# Fitting an antibody to a DtxR-type helix-turn-helix domain

The surface this antibody covers is a patchwork of helix, strand and loop, where acidic side chains sit among lysines and leucines. It belongs to an HTH dtxR-type domain-containing protein from an unclassified Lachnospiraceae bacterium, and the binder is an antibody Fv.

Target: MKKKKSVEDYLKTVYILSKNKDVHGADIARAIGVSRPTVCVSLKALEEEGYILMDDAREVHLTEKGLQIAEETYERHNTLC

Starting design: VH: DVQLQESGPSLVKPSQTLSLTCSVTGDSIKKRSASWIRKFPGNRLEYMGYVLKKKPLYYNPSLKSRISITRDTSKNQYYLDLNSVTTEDTATYYCANLQYYYWGQGTLVTVSA VL: DIVLTQSPATLSVTPGNSVSLSCRASQSVDDFFHWYQQKSHESPRLLIKAASTLVSGIPSRFSGSGSGTDFTLSINSVETEDFGMYFCQQIDGLPLTFGGGTKLEIK

Modelled complex:
Amino acid sequence: MKKKKSVEDYLKTVYILSKNKDVHGADIARAIGVSRPTVCVSLKALEEEGYILMDDAREVHLTEKGLQIAEETYERHNTLC
Amino acid sequence: DVQLQESGPSLVKPSQTLSLTCSVTGDSIKKRSASWIRKFPGNRLEYMGYVLKKKPLYYNPSLKSRISITRDTSKNQYYLDLNSVTTEDTATYYCANLQYYYWGQGTLVTVSA
Amino acid sequence: DIVLTQSPATLSVTPGNSVSLSCRASQSVDDFFHWYQQKSHESPRLLIKAASTLVSGIPSRFSGSGSGTDFTLSINSVETEDFGMYFCQQIDGLPLTFGGGTKLEIK
Repeated sequence: MKKKKSVEDYLKTVYILSKNKDVHGADIARAIGVSRPTVCVSLKALEEEGYILMDDAREVHLTEKGLQIAEETYERHNTLC
Repeated sequence: DVQLQESGPSLVKPSQTLSLTCSVTGDSIKKRSASWIRKFPGNRLEYMGYVLKKKPLYYNPSLKSRISITRDTSKNQYYLDLNSVTTEDTATYYCANLQYYYWGQGTLVTVSA
Repeated sequence: DIVLTQSPATLSVTPGNSVSLSCRASQSVDDFFHWYQQKSHESPRLLIKAASTLVSGIPSRFSGSGSGTDFTLSINSVETEDFGMYFCQQIDGLPLTFGGGTKLEIK
């Protein structure tokens, strides 16, 4: 049942960023510290697995599935810290 | 407390457009999402579609070109339009936020000549 | 679409007894899975999220177990307010889908 650490990092990042702004791949790249092409590949994989949806403006949105992981990851971080 | 309330006509004729409003109190919909779900006679539930912020993000392929989900943040409302209805669209329609699990009370819409 | 099959369709029980409700998915949904209760003329109420996490405010007599394809909702010592419909839901794939429901009724 555990997800890969990188999936959790991406979904948590989208969760945190979405509270304050519309989220695009560039925002994720800056927050995580990886290249834009790496983020593009990862977002496509996340969309194929049903964790996110990307709209025609290329904004990134969590699905209910993605939100479950993002919230669990966020809560785990806050609880352990 | 957040409350969702569906409203609209309880009777719609075949071939017409079914139009429903979901009014939200207790929270701003500006940064929230909403889904429309319907329950048919016989208790089958169908997920219709999902909107986050200004845009529909997903429509169930079973409803494809017939469905439109929109919102108006100044009125704090979501809207459902379902075109070209038939008697098979008779159902109780719910608006819901499935991220925080708030559901409206539902509104029965009957499609009948 | 991911099909959820609930069984039994109807479950008659005397208050005080314990019951289990089954939901089976047509493919693995991991723990992207919820249980709802819906009483007559009410909206659905979330009981269990992520297959086994009891929602705040739901009585501890409710519990959920399972992952993948086979899920169980258990009610220990059924109370009169527990009668009604129970639905499972998967959130692993779009469209989100629900089971056909189990009616819990008084014996």

All structures and binding effects here are model predictions, not experimental findings. Numbering runs sequentially along each chain. Binder residues are labelled heavy-chain or light-chain, and unlabelled residues belong to the target. Each trial modifies the best design so far and is compared with it.

## Trial 1

If heavy-chain S35D + light-chain D31V + light-chain L96F were the only changes, would binding stay the same?

Prediction: No, it would fall sharply.

In CDR-L1, valine keeps the backbone hydrogen bond to Q68 but loses the side-chain one. Light-chain F96 packs against E64, while heavy-chain D35 replaces a serine that grazed E64 and finds no steady partner. An acid near that glutamate may be costly. The starting design stays.

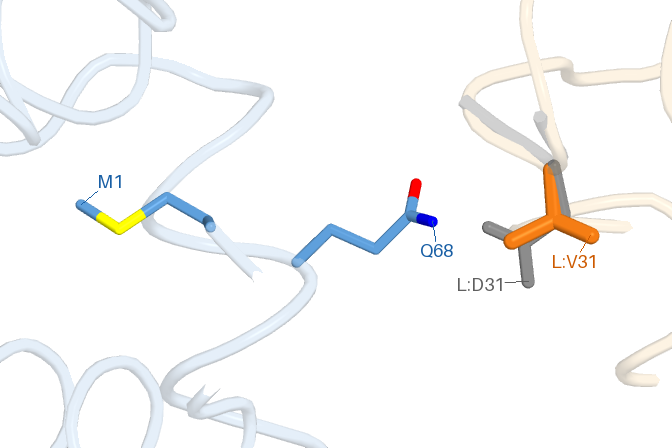
Light-chain D31V with target M1 and Q68, showing the old side chain in gray, the new in orange and target residues in blue. These views use one predicted model apiece and draw its polar contacts as dashes; a bond that most other predictions lack is treated as absent in the text.

## Trial 2

Would heavy-chain S35H + heavy-chain L57P + light-chain A50P hurt the binder's grip?

Prediction: Yes, severely.

Heavy-chain L57 normally rests on L53 and H61, and light-chain A50 on Q68. The variant has no reliable modelled position, so its contacts are unknown. Prolines could distort both CDR2 loops.

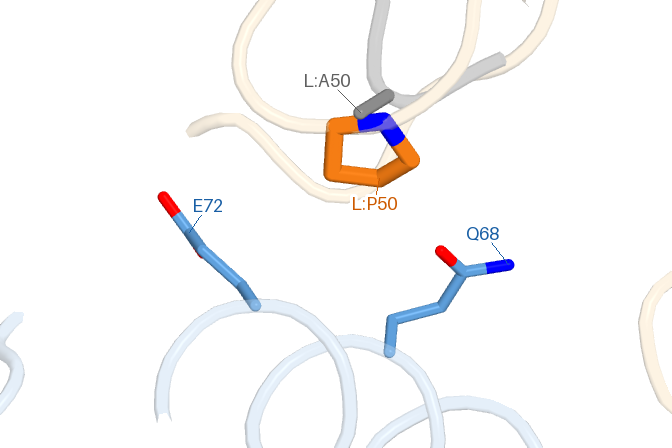
Light-chain A50P with target Q68 and E72.

## Trial 3

After heavy-chain P56A + heavy-chain Q99G, does the binder attach better?

Prediction: Yes, it attaches better.

In CDR-H3, glycine gives up the glutamine's packing on L67 and makes a backbone hydrogen bond to E64. Heavy-chain L98 now reaches L67, and heavy-chain K31 meets N20 and K21, suggesting a closer fit. Heavy-chain position 56 has no steady contact either way. Both mutations carry forward.

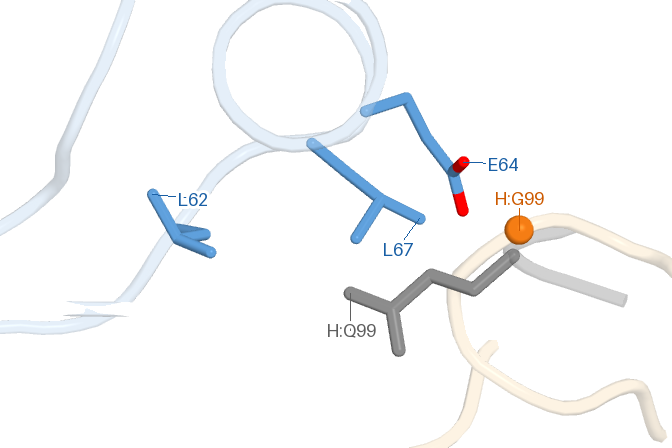
Heavy-chain Q99G with target L62, E64 and L67.

## Trial 4

What is expected of heavy-chain L98W + heavy-chain Y100K + light-chain F32W?

Prediction: Binding is likely much impaired.

The original heavy-chain pair packs around E64 and L67, while light-chain F32 lies against Y51, K65, Q68 and I69. No dependable complex emerges, perhaps because the tryptophans are too bulky for these sites.

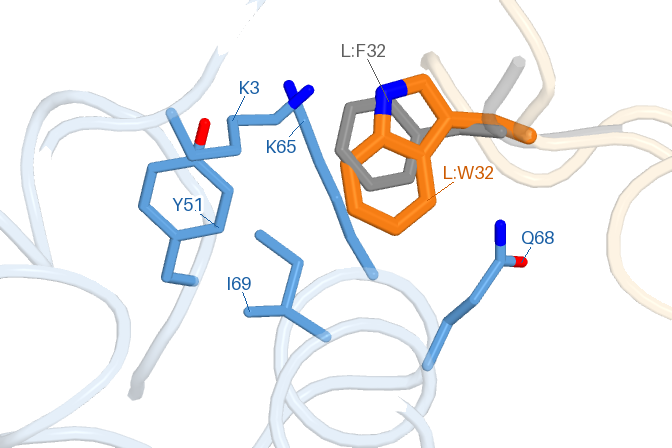
Light-chain F32W with target Y51, K65, Q68 and I69.

## Trial 5

How does heavy-chain R32L + heavy-chain K55H + light-chain K49R affect the favourability of binding?

Prediction: It goes down.

The light-chain framework arginine preserves the lysine's salt bridges to E71 and E75. Heavy-chain H55 loses the bridge to D56, and heavy-chain L32 loses a faint touch on S18 and K19. The cost cannot be assigned to one mutation.

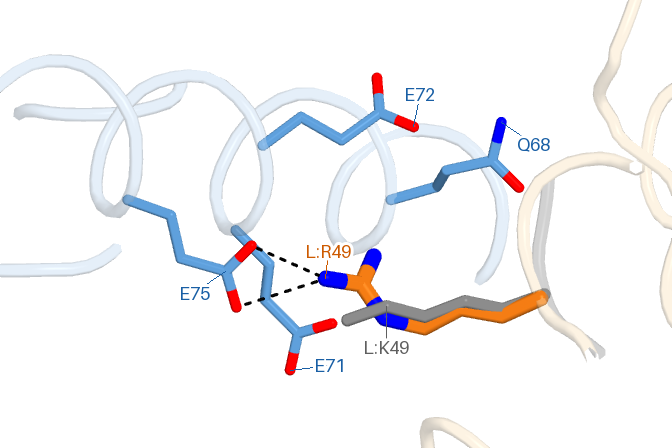
Light-chain K49R with target E71 and E75.

## Trial 6

Would heavy-chain Y100V + light-chain D92E count as affinity maturation?

Prediction: No, it erodes affinity.

The longer CDR-L3 acid still pairs with K65, but valine only brushes E64, where the tyrosine packed. Heavy-chain K31 also loses K21, and light-chain K49 loses E71. The missing ring is a plausible cause.

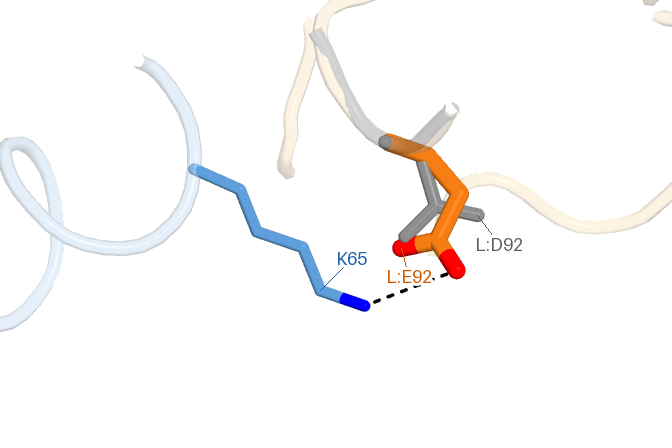
Light-chain D92E with target K65.

## Trial 7

With only heavy-chain K31R + light-chain D31N + light-chain G93K changed, would binding stay the same?

Prediction: No, it would increase.

The CDR-H1 arginine keeps its packing on N20 and K21, adding a hydrogen bond to the N20 backbone and a salt bridge to D22. Light-chain N31 retains the hydrogen bonds to Q68 while removing a negative charge beside E72. These benefits seem to outweigh placing light-chain K93 near the like-charged K65. All three mutations carry forward.

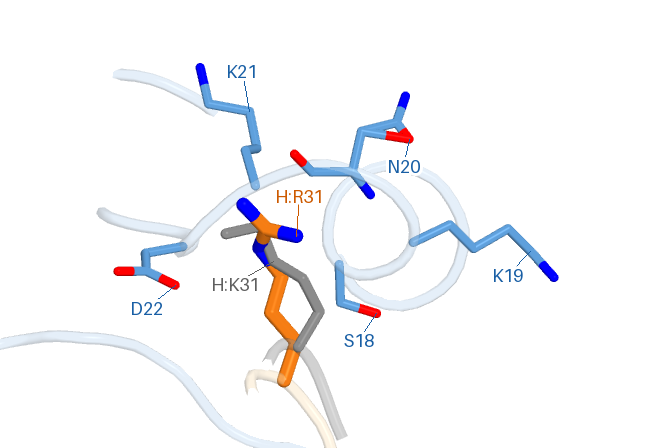
Heavy-chain K31R with target N20, K21 and D22.

## Trial 8

Would heavy-chain K55N + heavy-chain L98Q loosen the binder's hold?

Prediction: No, binding should hold steady.

Asparagine drops the salt bridge to D56, and glutamine packs on L67 but no longer on E64. Neither lost contact appears essential. The trial 7 design stays.

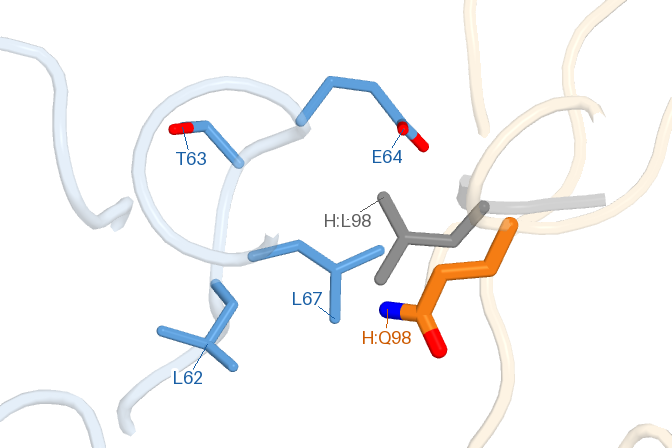
Heavy-chain L98Q with target E64 and L67.

## Trial 9

Does heavy-chain R31K + heavy-chain L57I + light-chain F32L make the binder attach better?

Prediction: No, it attaches far less well.

Lysine keeps the bridge to D22 but lets go of N20, while isoleucine preserves packing on L53 and H61. Light-chain L32 misses Y51 and I69, suggesting that leucine covers too little of this patch. Heavy-chain Y101 also stops packing on E71.

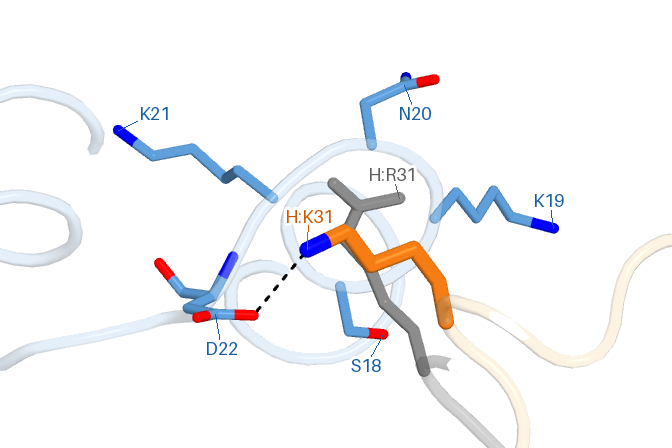
Heavy-chain R31K with target N20, K21 and D22.

## Trial 10

What outcome is expected from heavy-chain Y50L + light-chain F32M + light-chain K93W?

Prediction: Binding is likely far weaker.

Heavy-chain Y50 packed on L53 and hydrogen-bonded to the L62 backbone. Leucine lacks the hydroxyl and hardly reaches L53. Methionine loses Y51, and heavy-chain Y101 loses its packing on E71. The tryptophan's new contact with E49 apparently cannot compensate.

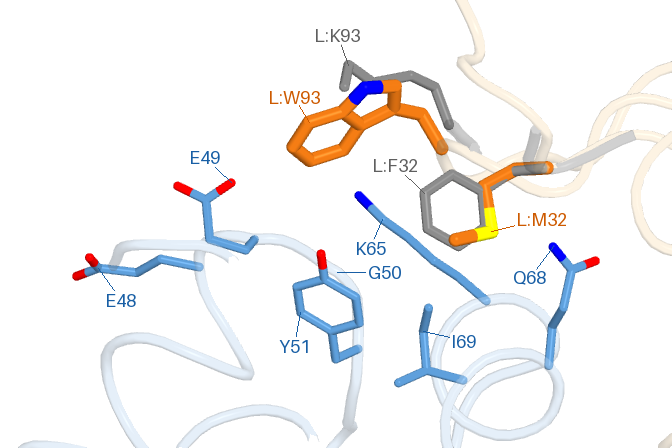
Light-chain F32M + light-chain K93W with target E49, Y51, K65, Q68 and I69.

## Trial 11

What does heavy-chain K55N + heavy-chain L57K do to the favourability of binding?

Prediction: It is essentially unaffected.

This time asparagine replaces the D56 salt bridge with a hydrogen bond and packing. Heavy-chain K57 leaves L53 and H61, so this stretch of CDR-H2 looks forgiving. The trial 7 design stays.

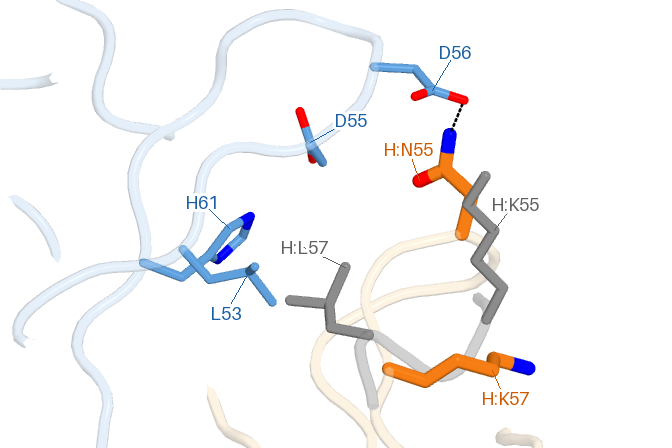
Heavy-chain K55N + heavy-chain L57K with target L53, D56 and H61.

## Trial 12

Would heavy-chain R31H + heavy-chain K53H + heavy-chain L98S mature affinity?

Prediction: No, affinity stays flat.

Heavy-chain H31 keeps the N20 hydrogen bond and the packing on N20 and K21. The salt bridges to D22 and E59 disappear, and serine only skims E64 and L67. A new hydrogen bond from heavy-chain R32 to the K19 backbone may offset some of this. Nothing is carried forward.

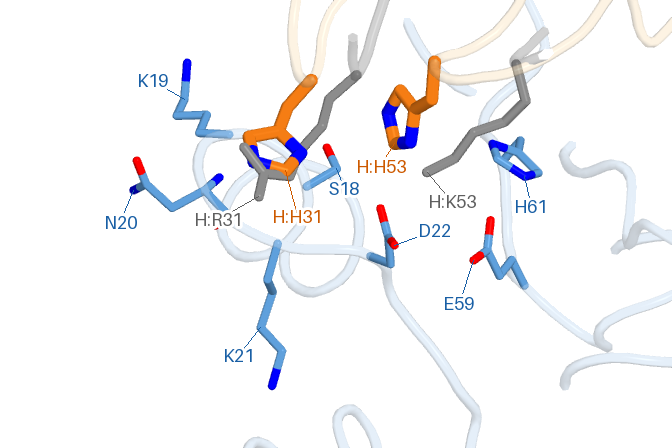
Heavy-chain R31H + heavy-chain K53H with target N20, K21, D22 and E59.

## Trial 13

If heavy-chain G99R + heavy-chain Y100F + heavy-chain Y101Q were the only differences, would binding be unchanged?

Prediction: No, it would decrease.

Phenylalanine still packs on E64. Arginine gains L67 and a salt bridge to E71 but forfeits the backbone bond to E64. Heavy-chain Q101 loses the tyrosine's packing and hydrogen bond at E71, and light-chain K49 loses E71 too. The new charge pair seems a poor trade.

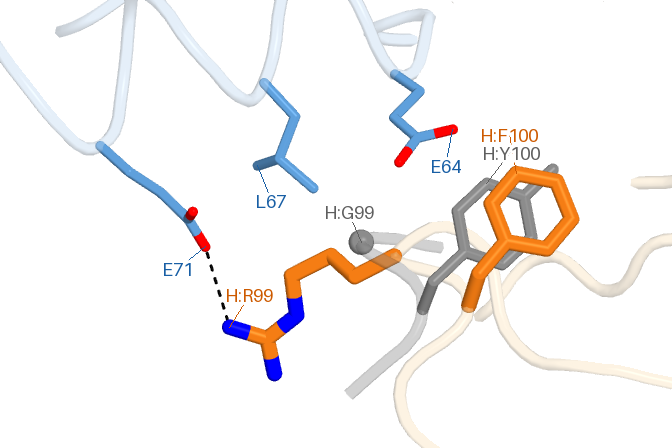
Heavy-chain G99R + heavy-chain Y100F with target E64, L67 and E71.

## Trial 14

Would heavy-chain Y50K + heavy-chain Y101K + light-chain F32E hurt the binder's grip?

Prediction: Yes, it would weaken greatly.

Charged side chains replace the rings that engaged L62, E71 and the patch around I69. The model cannot place this variant with confidence. Matching nearby charges is probably no substitute for aromatic packing.

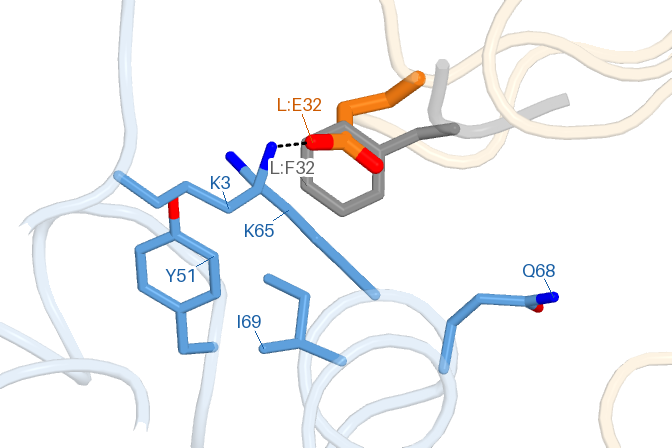
Light-chain F32E with target Y51, K65, Q68 and I69.

## Trial 15

After heavy-chain R31K + heavy-chain Y101N + light-chain D92S, is attachment better?

Prediction: No, the binder attaches less well.

Lysine again lacks the N20 hydrogen bond, asparagine loses E71, and serine gives up the K65 salt bridge. Each loss could contribute.

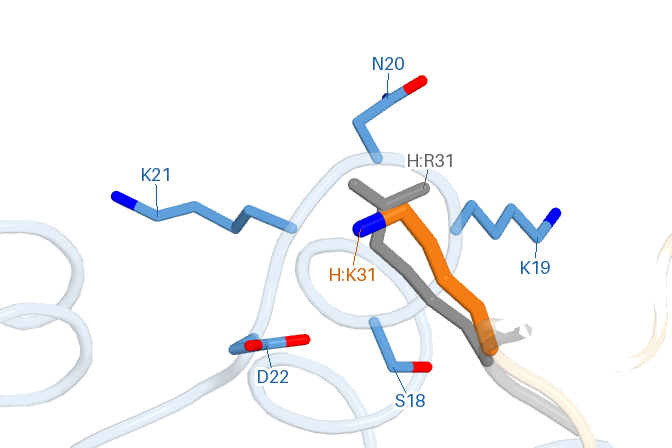
Heavy-chain R31K with target N20, K21 and D22.

## Trial 16

How should heavy-chain L98Q + heavy-chain Y100F + light-chain H34R compare with the best design so far?

Prediction: Binding is likely improved.

Light-chain H34 only grazed Q68, whereas arginine forms a salt bridge with E64, on which the phenylalanine still packs. Glutamine trades E64 packing for a hydrogen bond to the L62 backbone and keeps L67. Both heavy-chain mutations appeared earlier in combinations that brought no gain, hinting at the arginine without isolating it. All three carry forward.

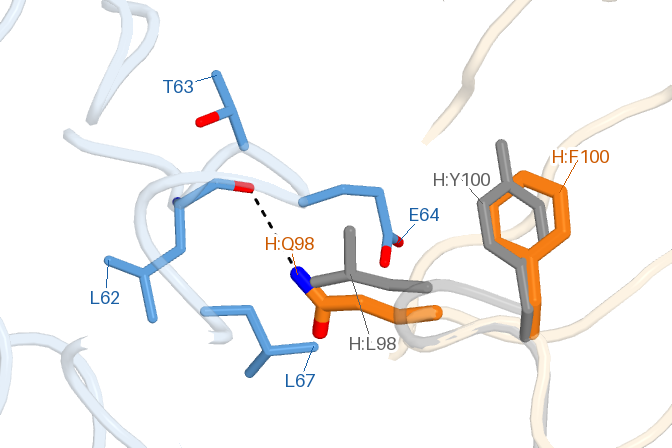
Heavy-chain L98Q + heavy-chain Y100F with target L62, E64 and L67.

## Trial 17

How does the favourability of binding respond to heavy-chain K53S + heavy-chain G99Q?

Prediction: It drops.

Serine abandons the bridges to D22 and E59. Glutamine reaches L67 and E71, but the backbone bond to E64 goes, as do the heavy-chain Y50 bond to L62 and the heavy-chain Y101 hold on E71. Since trial 12 tolerated losing those bridges, replacing glycine is the likelier cause.

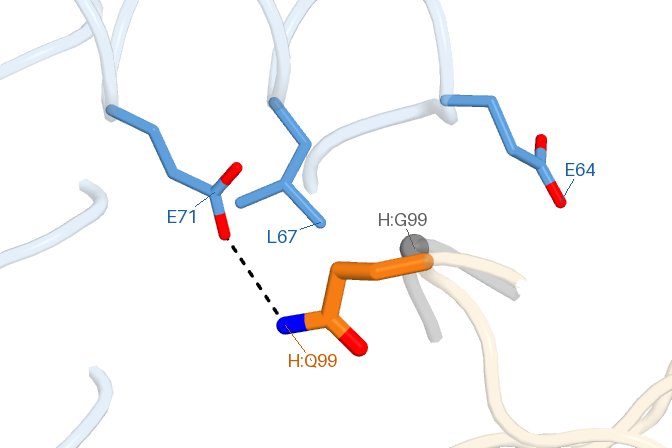
Heavy-chain G99Q with target E64, L67 and E71.

## Trial 18

Is heavy-chain Q98R + heavy-chain G99R an affinity-maturing change?

Prediction: No, affinity declines.

Heavy-chain R98 keeps the L62 backbone bond but leaves L67. Heavy-chain R99 again gains L67 and E71 at the expense of E64, while heavy-chain Y50 and heavy-chain Y101 lose their hydrogen bonds. A long side chain here seems to unsettle the surrounding contacts.

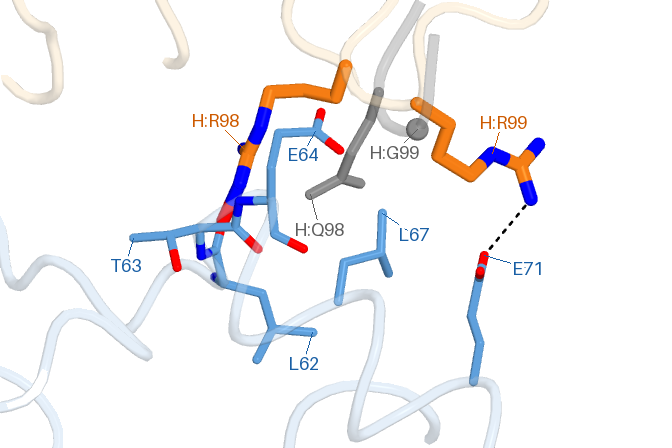
Heavy-chain Q98R + heavy-chain G99R with target L62, E64, L67 and E71.

## What this target wants

The best design overall comes from trial 16, with a confidently modelled interface and far better predicted binding than the start. It carries heavy-chain K31R + P56A + L98Q + Q99G + Y100F and light-chain D31N + H34R + G93K.

Final design: VH: DVQLQESGPSLVKPSQTLSLTCSVTGDSIKRRSASWIRKFPGNRLEYMGYVLKKKALYYNPSLKSRISITRDTSKNQYYLDLNSVTTEDTATYYCANQGFYYWGQGTLVTVSA VL: DIVLTQSPATLSVTPGNSVSLSCRASQSVDNFFRWYQQKSHESPRLLIKAASTLVSGIPSRFSGSGSGTDFTLSINSVETEDFGMYFCQQIDKLPLTFGGGTKLEIK

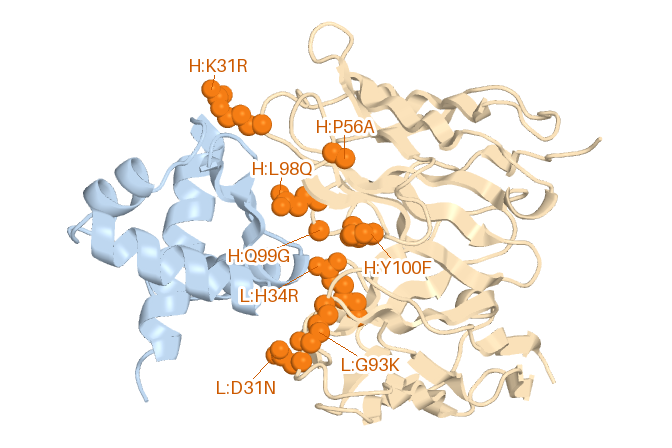
The final complex, with the target in pale blue, the binder in pale orange and side chains that differ from the start as orange spheres.

The predictions favor a close fit along the helix from E64 to E75, though mutations always came in groups and individual roles are inferred. Around E64, they favor glycine at heavy-chain 99, an aromatic ring at heavy-chain 100 and arginine at light-chain 34. Light-chain F32 covers K65, Q68 and I69, with neutral light-chain N31 hydrogen-bonding to Q68. Heavy-chain Y101 holds E71, light-chain K49 pairs with E71 and E75, and light-chain D92 pairs with K65.

Beyond the helix, the models favor side chains that hydrogen-bond to the target's backbone: heavy-chain Y50 and heavy-chain Q98 at L62, and heavy-chain R31 at N20. Heavy-chain positions 53, 55 and 57 tolerate some substitutions.

The changes to avoid are replacing light-chain F32, heavy-chain Y50, heavy-chain Y101 or heavy-chain S35, and putting a long side chain at heavy-chain 99. Every variant that does so is predicted to bind less well, even when it gains a salt bridge.